Researcher: The target is a bacterial Rieske domain-containing protein: MFNYRRLEEDQVDYVTVASIDELVDGERLIFEIDELPVALFFLGGQYYAIADLCSHDDGPVAEGELEGLEIACPRHGARFNLETGEAQTLPAVVDIPAYPVRVVGDEIQIGLPLEEG

The starting antibody Fv, numbered sequentially along each chain, is: VH: EVQLVQSGAEVKKPGASVKVSCKASGYTFTDHFMHWVRQAPGQGLEWIGGIFPYSGDTKYRQKFQGRVTMTADTSTSTVYMELSSLRSEDTAVYYCARDSRPSYGPYTAYALDVWGQGTLVTVSS VL: DVQVTQSPSSLSASVGDRVTITCRSSQSLLRPLGYNALSWYLHKPGKAPQLLIYEASNRASGVPDRFSGSGSGTDFTLTISSLQPEDFATYYCMQSLKRLFTFGQGTKVEIK

The two are predicted to dock like this:
Amino acid sequence: MFNYRRLEEDQVDYVTVASIDELVDGERLIFEIDELPVALFFLGGQYYAIADLCSHDDGPVAEGELEGLEIACPRHGARFNLETGEAQTLPAVVDIPAYPVRVVGDEIQIGLPLEEG
Amino acid sequence: EVQLVQSGAEVKKPGASVKVSCKASGYTFTDHFMHWVRQAPGQGLEWIGGIFPYSGDTKYRQKFQGRVTMTADTSTSTVYMELSSLRSEDTAVYYCARDSRPSYGPYTAYALDVWGQGTLVTVSS
Amino acid sequence: DVQVTQSPSSLSASVGDRVTITCRSSQSLLRPLGYNALSWYLHKPGKAPQLLIYEASNRASGVPDRFSGSGSGTDFTLTISSLQPEDFATYYCMQSLKRLFTFGQGTKVEIK
Repeated sequence: MFNYRRLEEDQVDYVTVASIDELVDGERLIFEIDELPVALFFLGGQYYAIADLCSHDDGPVAEGELEGLEIACPRHGARFNLETGEAQTLPAVVDIPAYPVRVVGDEIQIGLPLEEG
Repeated sequence: EVQLVQSGAEVKKPGASVKVSCKASGYTFTDHFMHWVRQAPGQGLEWIGGIFPYSGDTKYRQKFQGRVTMTADTSTSTVYMELSSLRSEDTAVYYCARDSRPSYGPYTAYALDVWGQGTLVTVSS
Repeated sequence: DVQVTQSPSSLSASVGDRVTITCRSSQSLLRPLGYNALSWYLHKPGKAPQLLIYEASNRASGVPDRFSGSGSGTDFTLTISSLQPEDFATYYCMQSLKRLFTFGQGTKVEIK
């Protein structure tokens, strides 16, 4: 499962990555959490977070073009759904992680699945 | 090859408005916030506000709220800043400057990496 | 609002000197992911400002390695290890928390 938005609250560890004042609608933030590349999007009043790794070549995906809720890998055009992480087009056939996002006070927090060892 | 080219100098009377343009080239215009910064004679740099051309969303310093309007025209890759109710202390060189995101490394950092040449606005009494 | 204060306001130096300029913020500029929302600029009369340092310590593209930035939280320093003739200018720090930017008052570096 790569759609971690479906996990229960006790299955994720939430990490603060930004304040709500740091993104306007249509922006994205690209960063790492403990060497995990992550991208956070604010689109249509909603937050979405995915791994910034194209499953086709392990390169970054989040600098690509947006079309609705799909992000296109800039190198080979593989498209992924921001809400679920699902691969939409070839050459990617493997989904990428999609993370739950919540706002607590002014903090934007991303839920990472708890380490399974 | 990233360039910001601004409109020419303006002379205005107190109470008038001025509209300065900033034409961007060499990058994807809608991917970067655009900021305006001014410097009055003998003073330091002062941030005025910024606009995200993708959405048209703006952030203004409180001092300018109600007097400044920023707009973007994506068809011409041009940002505009209009300052109204001009006073003599608004005499300054006005710069547009590009927000460096996402061009700086893996972390999101706000910095002003490319600047226009500046536009002198003189408010004469 | 976040305020940043530079020290000194001006200094006189000779070519080859080591120059340090400090920037103090009224609030911590350290973000949750470990970067500092602080950048440094060079400004000469009649020219546009130029980015030197971003995230407190990273040199911008094309900036000579004699320029370095350091510090974290509230206290930051710009260092010019060996001043060159082209380095006589005014230097500014800028805080960028919440995209509500504030410049320091500037430090003018003059030839002795």

Modeller: All structures and outcomes here are computed predictions, and none is confirmed by experiment.

Researcher: With H: and L: marking the antibody's heavy and light chains, and target residues unprefixed, what does H:H32R/H:G105R do in the first round?

Modeller: Neither original residue holds a steady target contact. The pair ranks better and becomes the running best. H:R105, in CDR-H3, lies against P37 and forms a salt bridge with D52, while H:R32 finds no partner. Elsewhere, H:D31 and H:P102 engage R28, and H:R101 loses its salt bridge to E27. Reaching an acidic side chain plausibly helps, though neither substitution is tested alone.

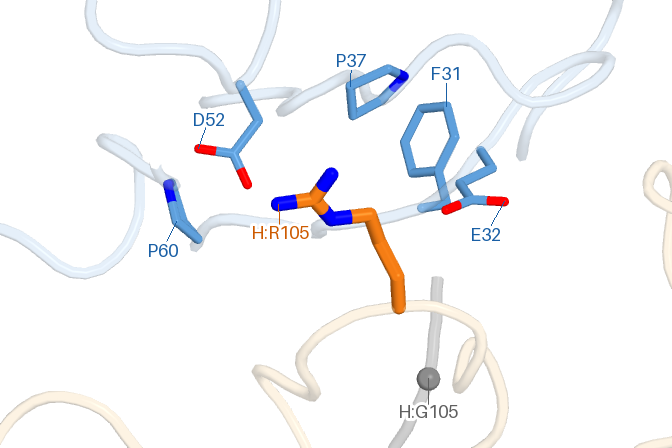
H:G105R near target P37 and D52, with the old residue gray, the new one orange and target residues blue. Here and below, any dashes link polar atoms that lie close in one sampled model; the text follows the consensus of the predictions, so the two can differ.

Researcher: What about H:F52Y/H:Y110R?

Modeller: H:F52, in CDR-H2, rests against V24, G26 and E27; H:Y110, in CDR-H3, touches E22 and hydrogen-bonds to its backbone. Predicted affinity is essentially unchanged, so the running best stays. H:Y52 trades the V24 contact for a hydrogen bond to the G26 backbone. H:R110 keeps the E22 backbone bond and pairs with E27, but L:R99 loses its own E27 salt bridge. Gains and losses may cancel.

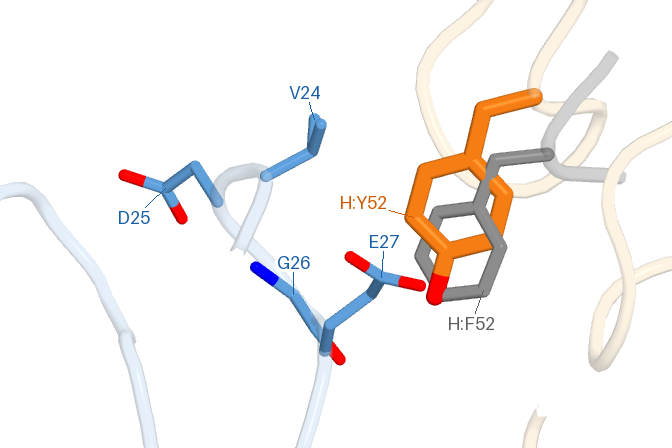
H:F52Y beside target V24, G26 and E27.

Researcher: How does H:F52L/L:P32S fare?

Modeller: The phenylalanine covers that same target loop, and L:P32, in CDR-L1, touches T16. This variant ranks far worse. L:S32 still meets T16, but H:L52 retains only E27. Losing the ring's broad contact with V24 and G26 is a likely cost, despite new polar contacts from CDR-H3, although removing the proline could also loosen CDR-L1.

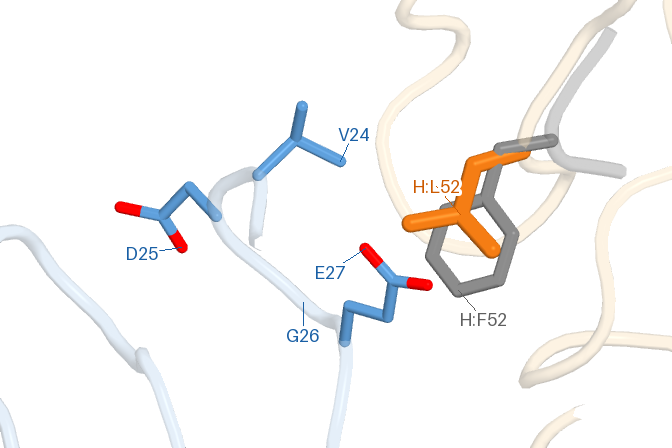
H:F52L with target residues V24 to E27.

Researcher: And H:F52V/H:Y110T?

Modeller: These replace the ring over V24, G26 and E27 and the ring against E22. Predicted binding is much weaker. The antibody cannot be placed reliably, so there are no new contacts to describe. Two short, branched side chains probably cannot fill the space the aromatics occupy.

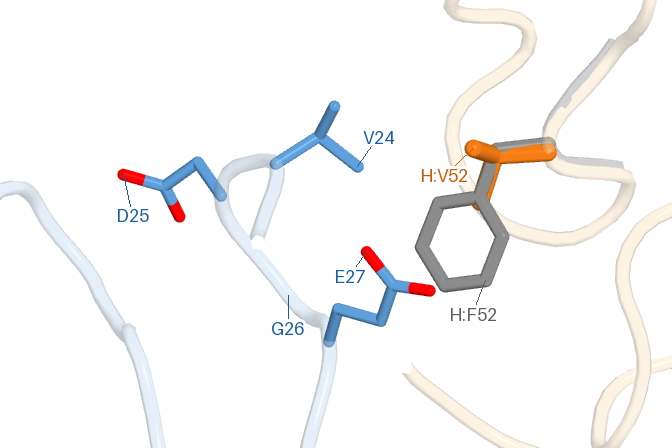
H:F52V next to target V24, G26 and E27.

Researcher: What happens with H:S55N/L:R31T?

Modeller: H:S55, in CDR-H2, has no consistent partner, whereas L:R31, in CDR-L1, forms a salt bridge with E22. Predicted affinity falls sharply. H:N55 gains a hydrogen bond to the D25 backbone, but L:T31 makes no lasting contact. The likeliest explanation is that a short, neutral threonine cannot replace the charge pair on the target's acidic helix.

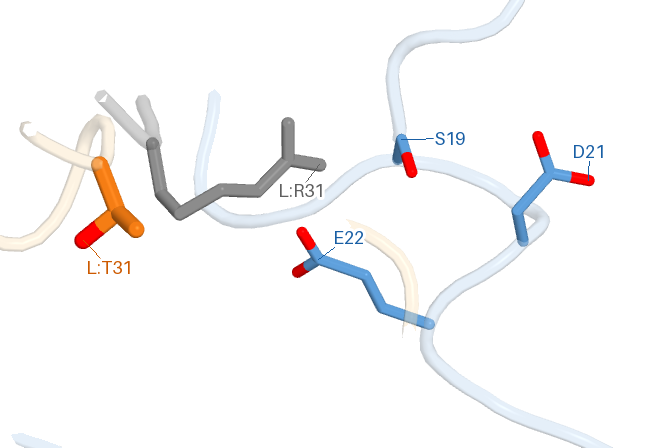
L:R31T near target S19, D21 and E22.

Researcher: How does the round with H:F52L/H:P102D turn out?

Modeller: H:F52 sits on the loop around G26, and H:P102, in CDR-H3, leans against R28. The calculation strongly disfavors the pair and yields no trustworthy arrangement. Aspartate might look like a good partner for R28, but it removes proline's backbone restraint. Since leucine at H:52 also appears in an earlier poor variant, the aspartate's own effect is unclear.

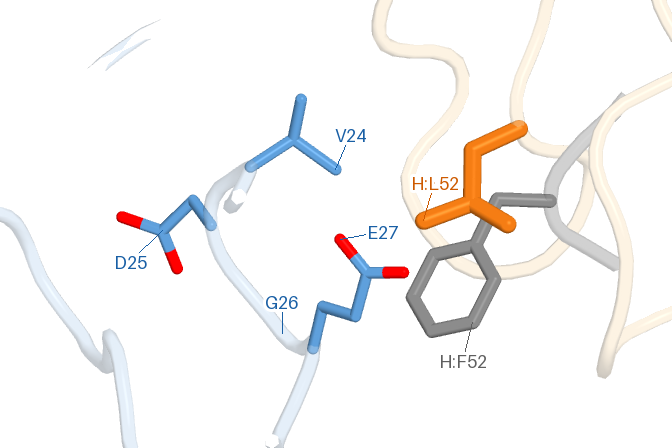
H:F52L alongside target V24, D25, G26 and E27.

Researcher: What comes of H:F33Y/L:L33H?

Modeller: H:F33, in CDR-H1, contacts V24 and E27, while L:L33, in CDR-L1, lies against the strand residues V17 and F31. The design ranks far lower, and its binding geometry is uncertain. Both substitutions add polar groups where the antibody meets hydrophobic side chains. Burying those groups without hydrogen-bond partners could be costly at either site.

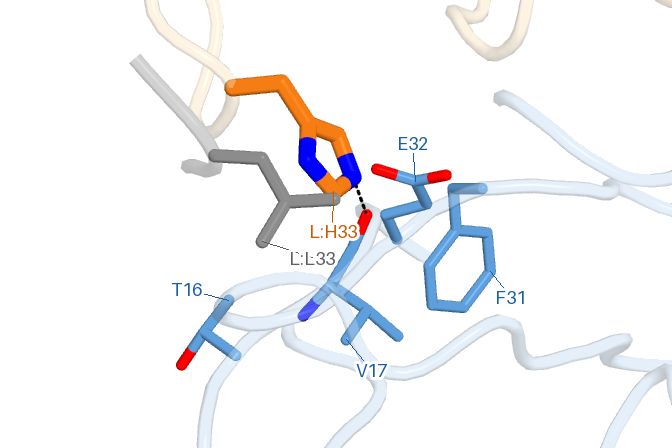
L:L33H beside target V17 and F31.

Researcher: What is the effect of H:F52N/H:D57W?

Modeller: Within CDR-H2, H:F52 covers V24, G26 and E27, and H:D57 only grazes V24 and D25. Predicted binding weakens greatly, with no dependable model of the complex. Asparagine lacks the ring's broad nonpolar face, and tryptophan may crowd the same loop, but the two effects cannot be separated.

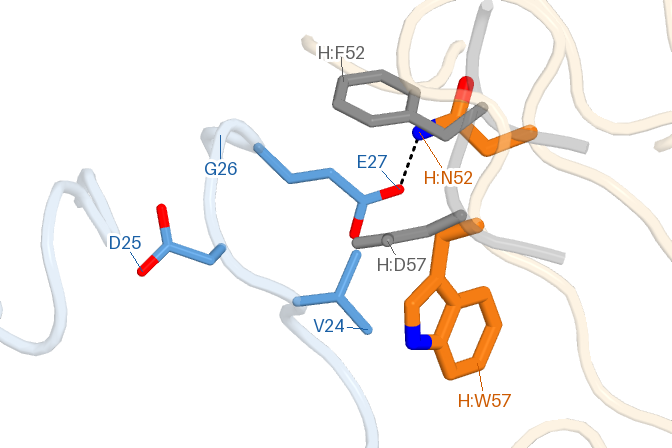
H:F52N/H:D57W with target residues V24 to E27.

Researcher: And H:F33I/H:Y110A?

Modeller: H:F33 meets V24 and E27; H:Y110 holds E22 through packing and a hydrogen bond. This combination ranks much worse, and no clear binding mode emerges. Isoleucine stays hydrophobic but changes shape, while alanine removes nearly the whole side chain, so a poorer fit is a reasonable inference.

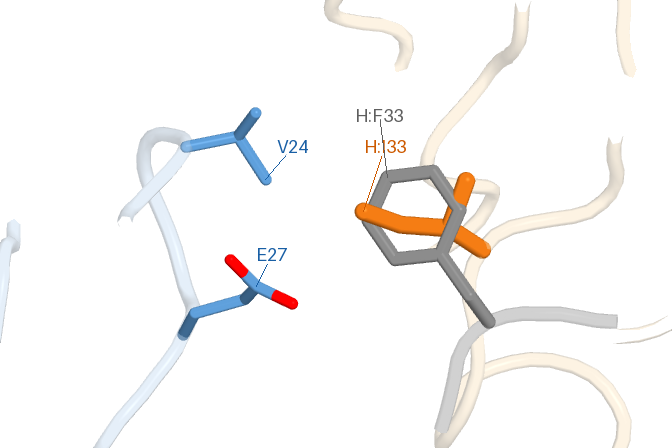
H:F33I near target V24 and E27.

Researcher: Where does H:F52Q/L:P32M land?

Modeller: The original residues touch the loop around G26 and the strand at T16, respectively. There is a large fall in predicted affinity, and the antibody's placement is unresolved. Flexible side chains may be poor replacements for a flat ring and a rigid proline.

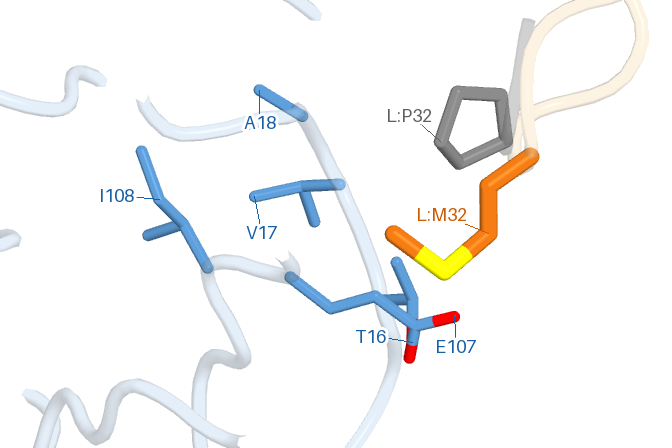
L:P32M beside target T16, V17 and A18.

Researcher: What about H:T108V/L:R99Y?

Modeller: In the running best, H:T108 of CDR-H3 contacts F31, and L:R99 of CDR-L3 forms a salt bridge with E27. The pair is heavily disfavored by the calculation, leaving the new contacts unknown. Valine is close to threonine in shape, which makes the lost positive charge the more obvious suspect, though threonine's hydroxyl could matter too.

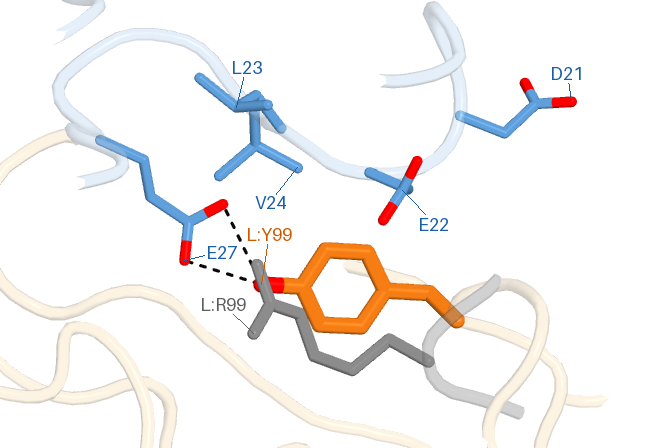
L:R99Y near target E22, V24 and E27.

Researcher: How does H:Y104G/L:K98Y compare?

Modeller: H:Y104, in CDR-H3, rests on I30, and L:K98, in CDR-L3, forms a salt bridge with D21. The variant ranks lower. L:Y98 lies against S19, D21 and E22 without the charge pairing, and H:G104 has no steady contact. H:D31 and H:P102 also let go of R28, which now sits near the like-charged H:R101. The added packing apparently does not offset these changes.

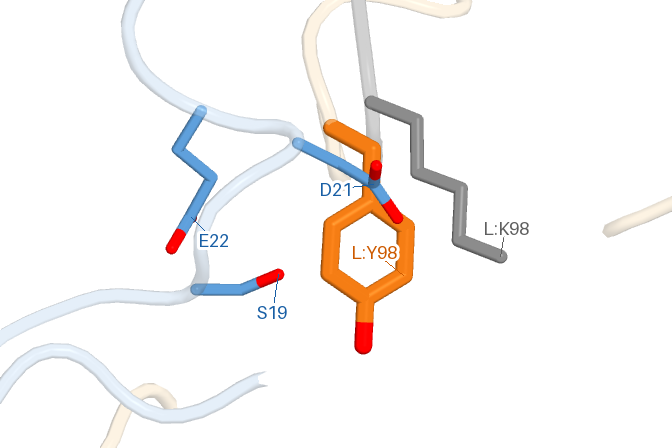
L:K98Y with target S19, D21 and E22.

Researcher: What does H:D57G/L:L100R do?

Modeller: H:D57 brushes V24 and D25, and L:L100, in CDR-L3, has no regular target contact. Predicted affinity rises, making this the running best. H:G57 just skims V24, and L:R100 lightly touches D21. Elsewhere, H:S55 hydrogen-bonds to the D25 backbone, H:K59 meets V24 and H:Y110 gains a hydrogen bond to E22. H:D31 and H:P102 lose R28, and H:F33 loses E27. Both substitutions make the antibody more positive near an acidic patch, and glycine may let its neighbors settle closer; either could contribute.

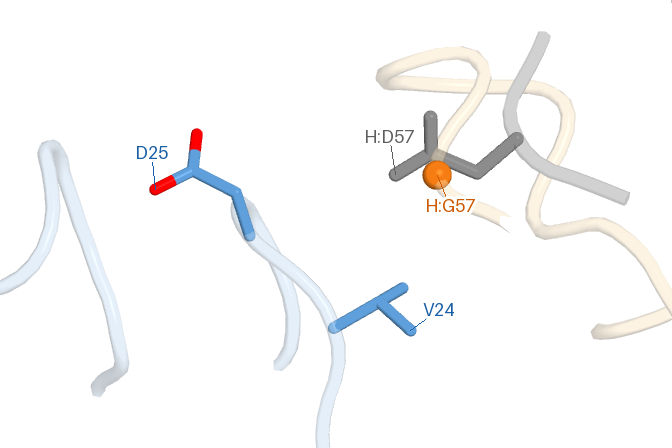
H:D57G beside target V24 and D25.

Researcher: On that background, what about H:Y104R/L:R99D?

Modeller: H:Y104 now contacts E63, while L:R99 pairs with E27 and hydrogen-bonds to the E22 backbone. Predicted binding is far weaker, and the complex is too uncertain to assign contacts. Aspartate at L:99 would probably repel the nearby glutamates. Both replacements of this arginine accompany large losses, although each comes with another substitution.

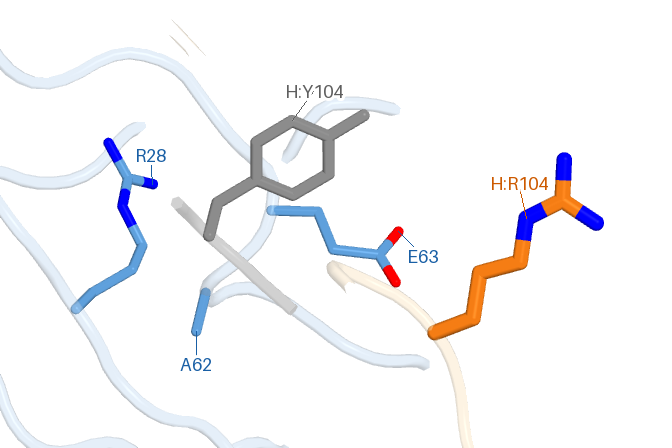
H:Y104R near target R28, A62 and E63.

Researcher: Which design is best overall?

Modeller: The one carrying H:H32R/H:D57G/H:G105R/L:L100R. It ranks far higher than the start, with moderate confidence in its predicted interface: VH: EVQLVQSGAEVKKPGASVKVSCKASGYTFTDRFMHWVRQAPGQGLEWIGGIFPYSGGTKYRQKFQGRVTMTADTSTSTVYMELSSLRSEDTAVYYCARDSRPSYRPYTAYALDVWGQGTLVTVSS VL: DVQVTQSPSSLSASVGDRVTITCRSSQSLLRPLGYNALSWYLHKPGKAPQLLIYEASNRASGVPDRFSGSGSGTDFTLTISSLQPEDFATYYCMQSLKRRFTFGQGTKVEIK

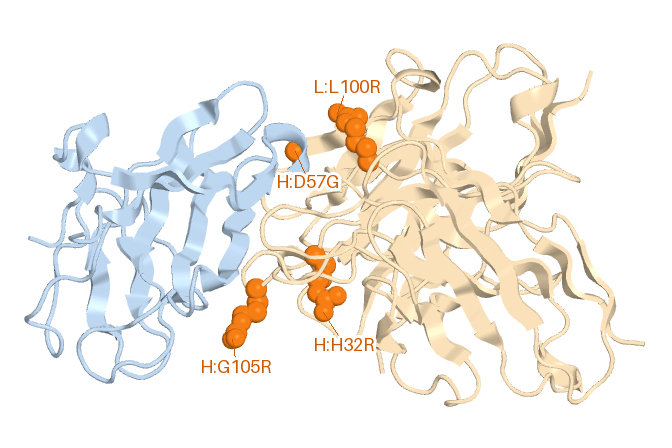
The whole final complex, with the target pale blue, the antibody pale orange and side chains that differ from the start as orange spheres.

Researcher: What does this target want from a binder?

Modeller: The predictions favor aromatic packing surrounded by positive charge, though paired substitutions make each position's role an inference. H:F33, H:F52 and H:Y54 cover the loop from V24 to E27. At H:52, tyrosine appears tolerated, while every variant without an aromatic ring there ranks far worse. L:P32 and L:L33 supply nonpolar contact with T16, V17 and F31. H:110 seems to need a long side chain that hydrogen-bonds to E22, such as tyrosine or arginine.

The acidic surface favors keeping L:R31 against E22, L:R99 against E27, and L:K98, which pairs with D106 in the final model. Both favored rounds add net positive charge at positions with little or no previous contact, although the H:R105 salt bridge is not among the final model's main contacts. The predictions argue against shrinking the central aromatics, making the hydrophobic contacts polar, or removing or reversing the light chain's interface charges.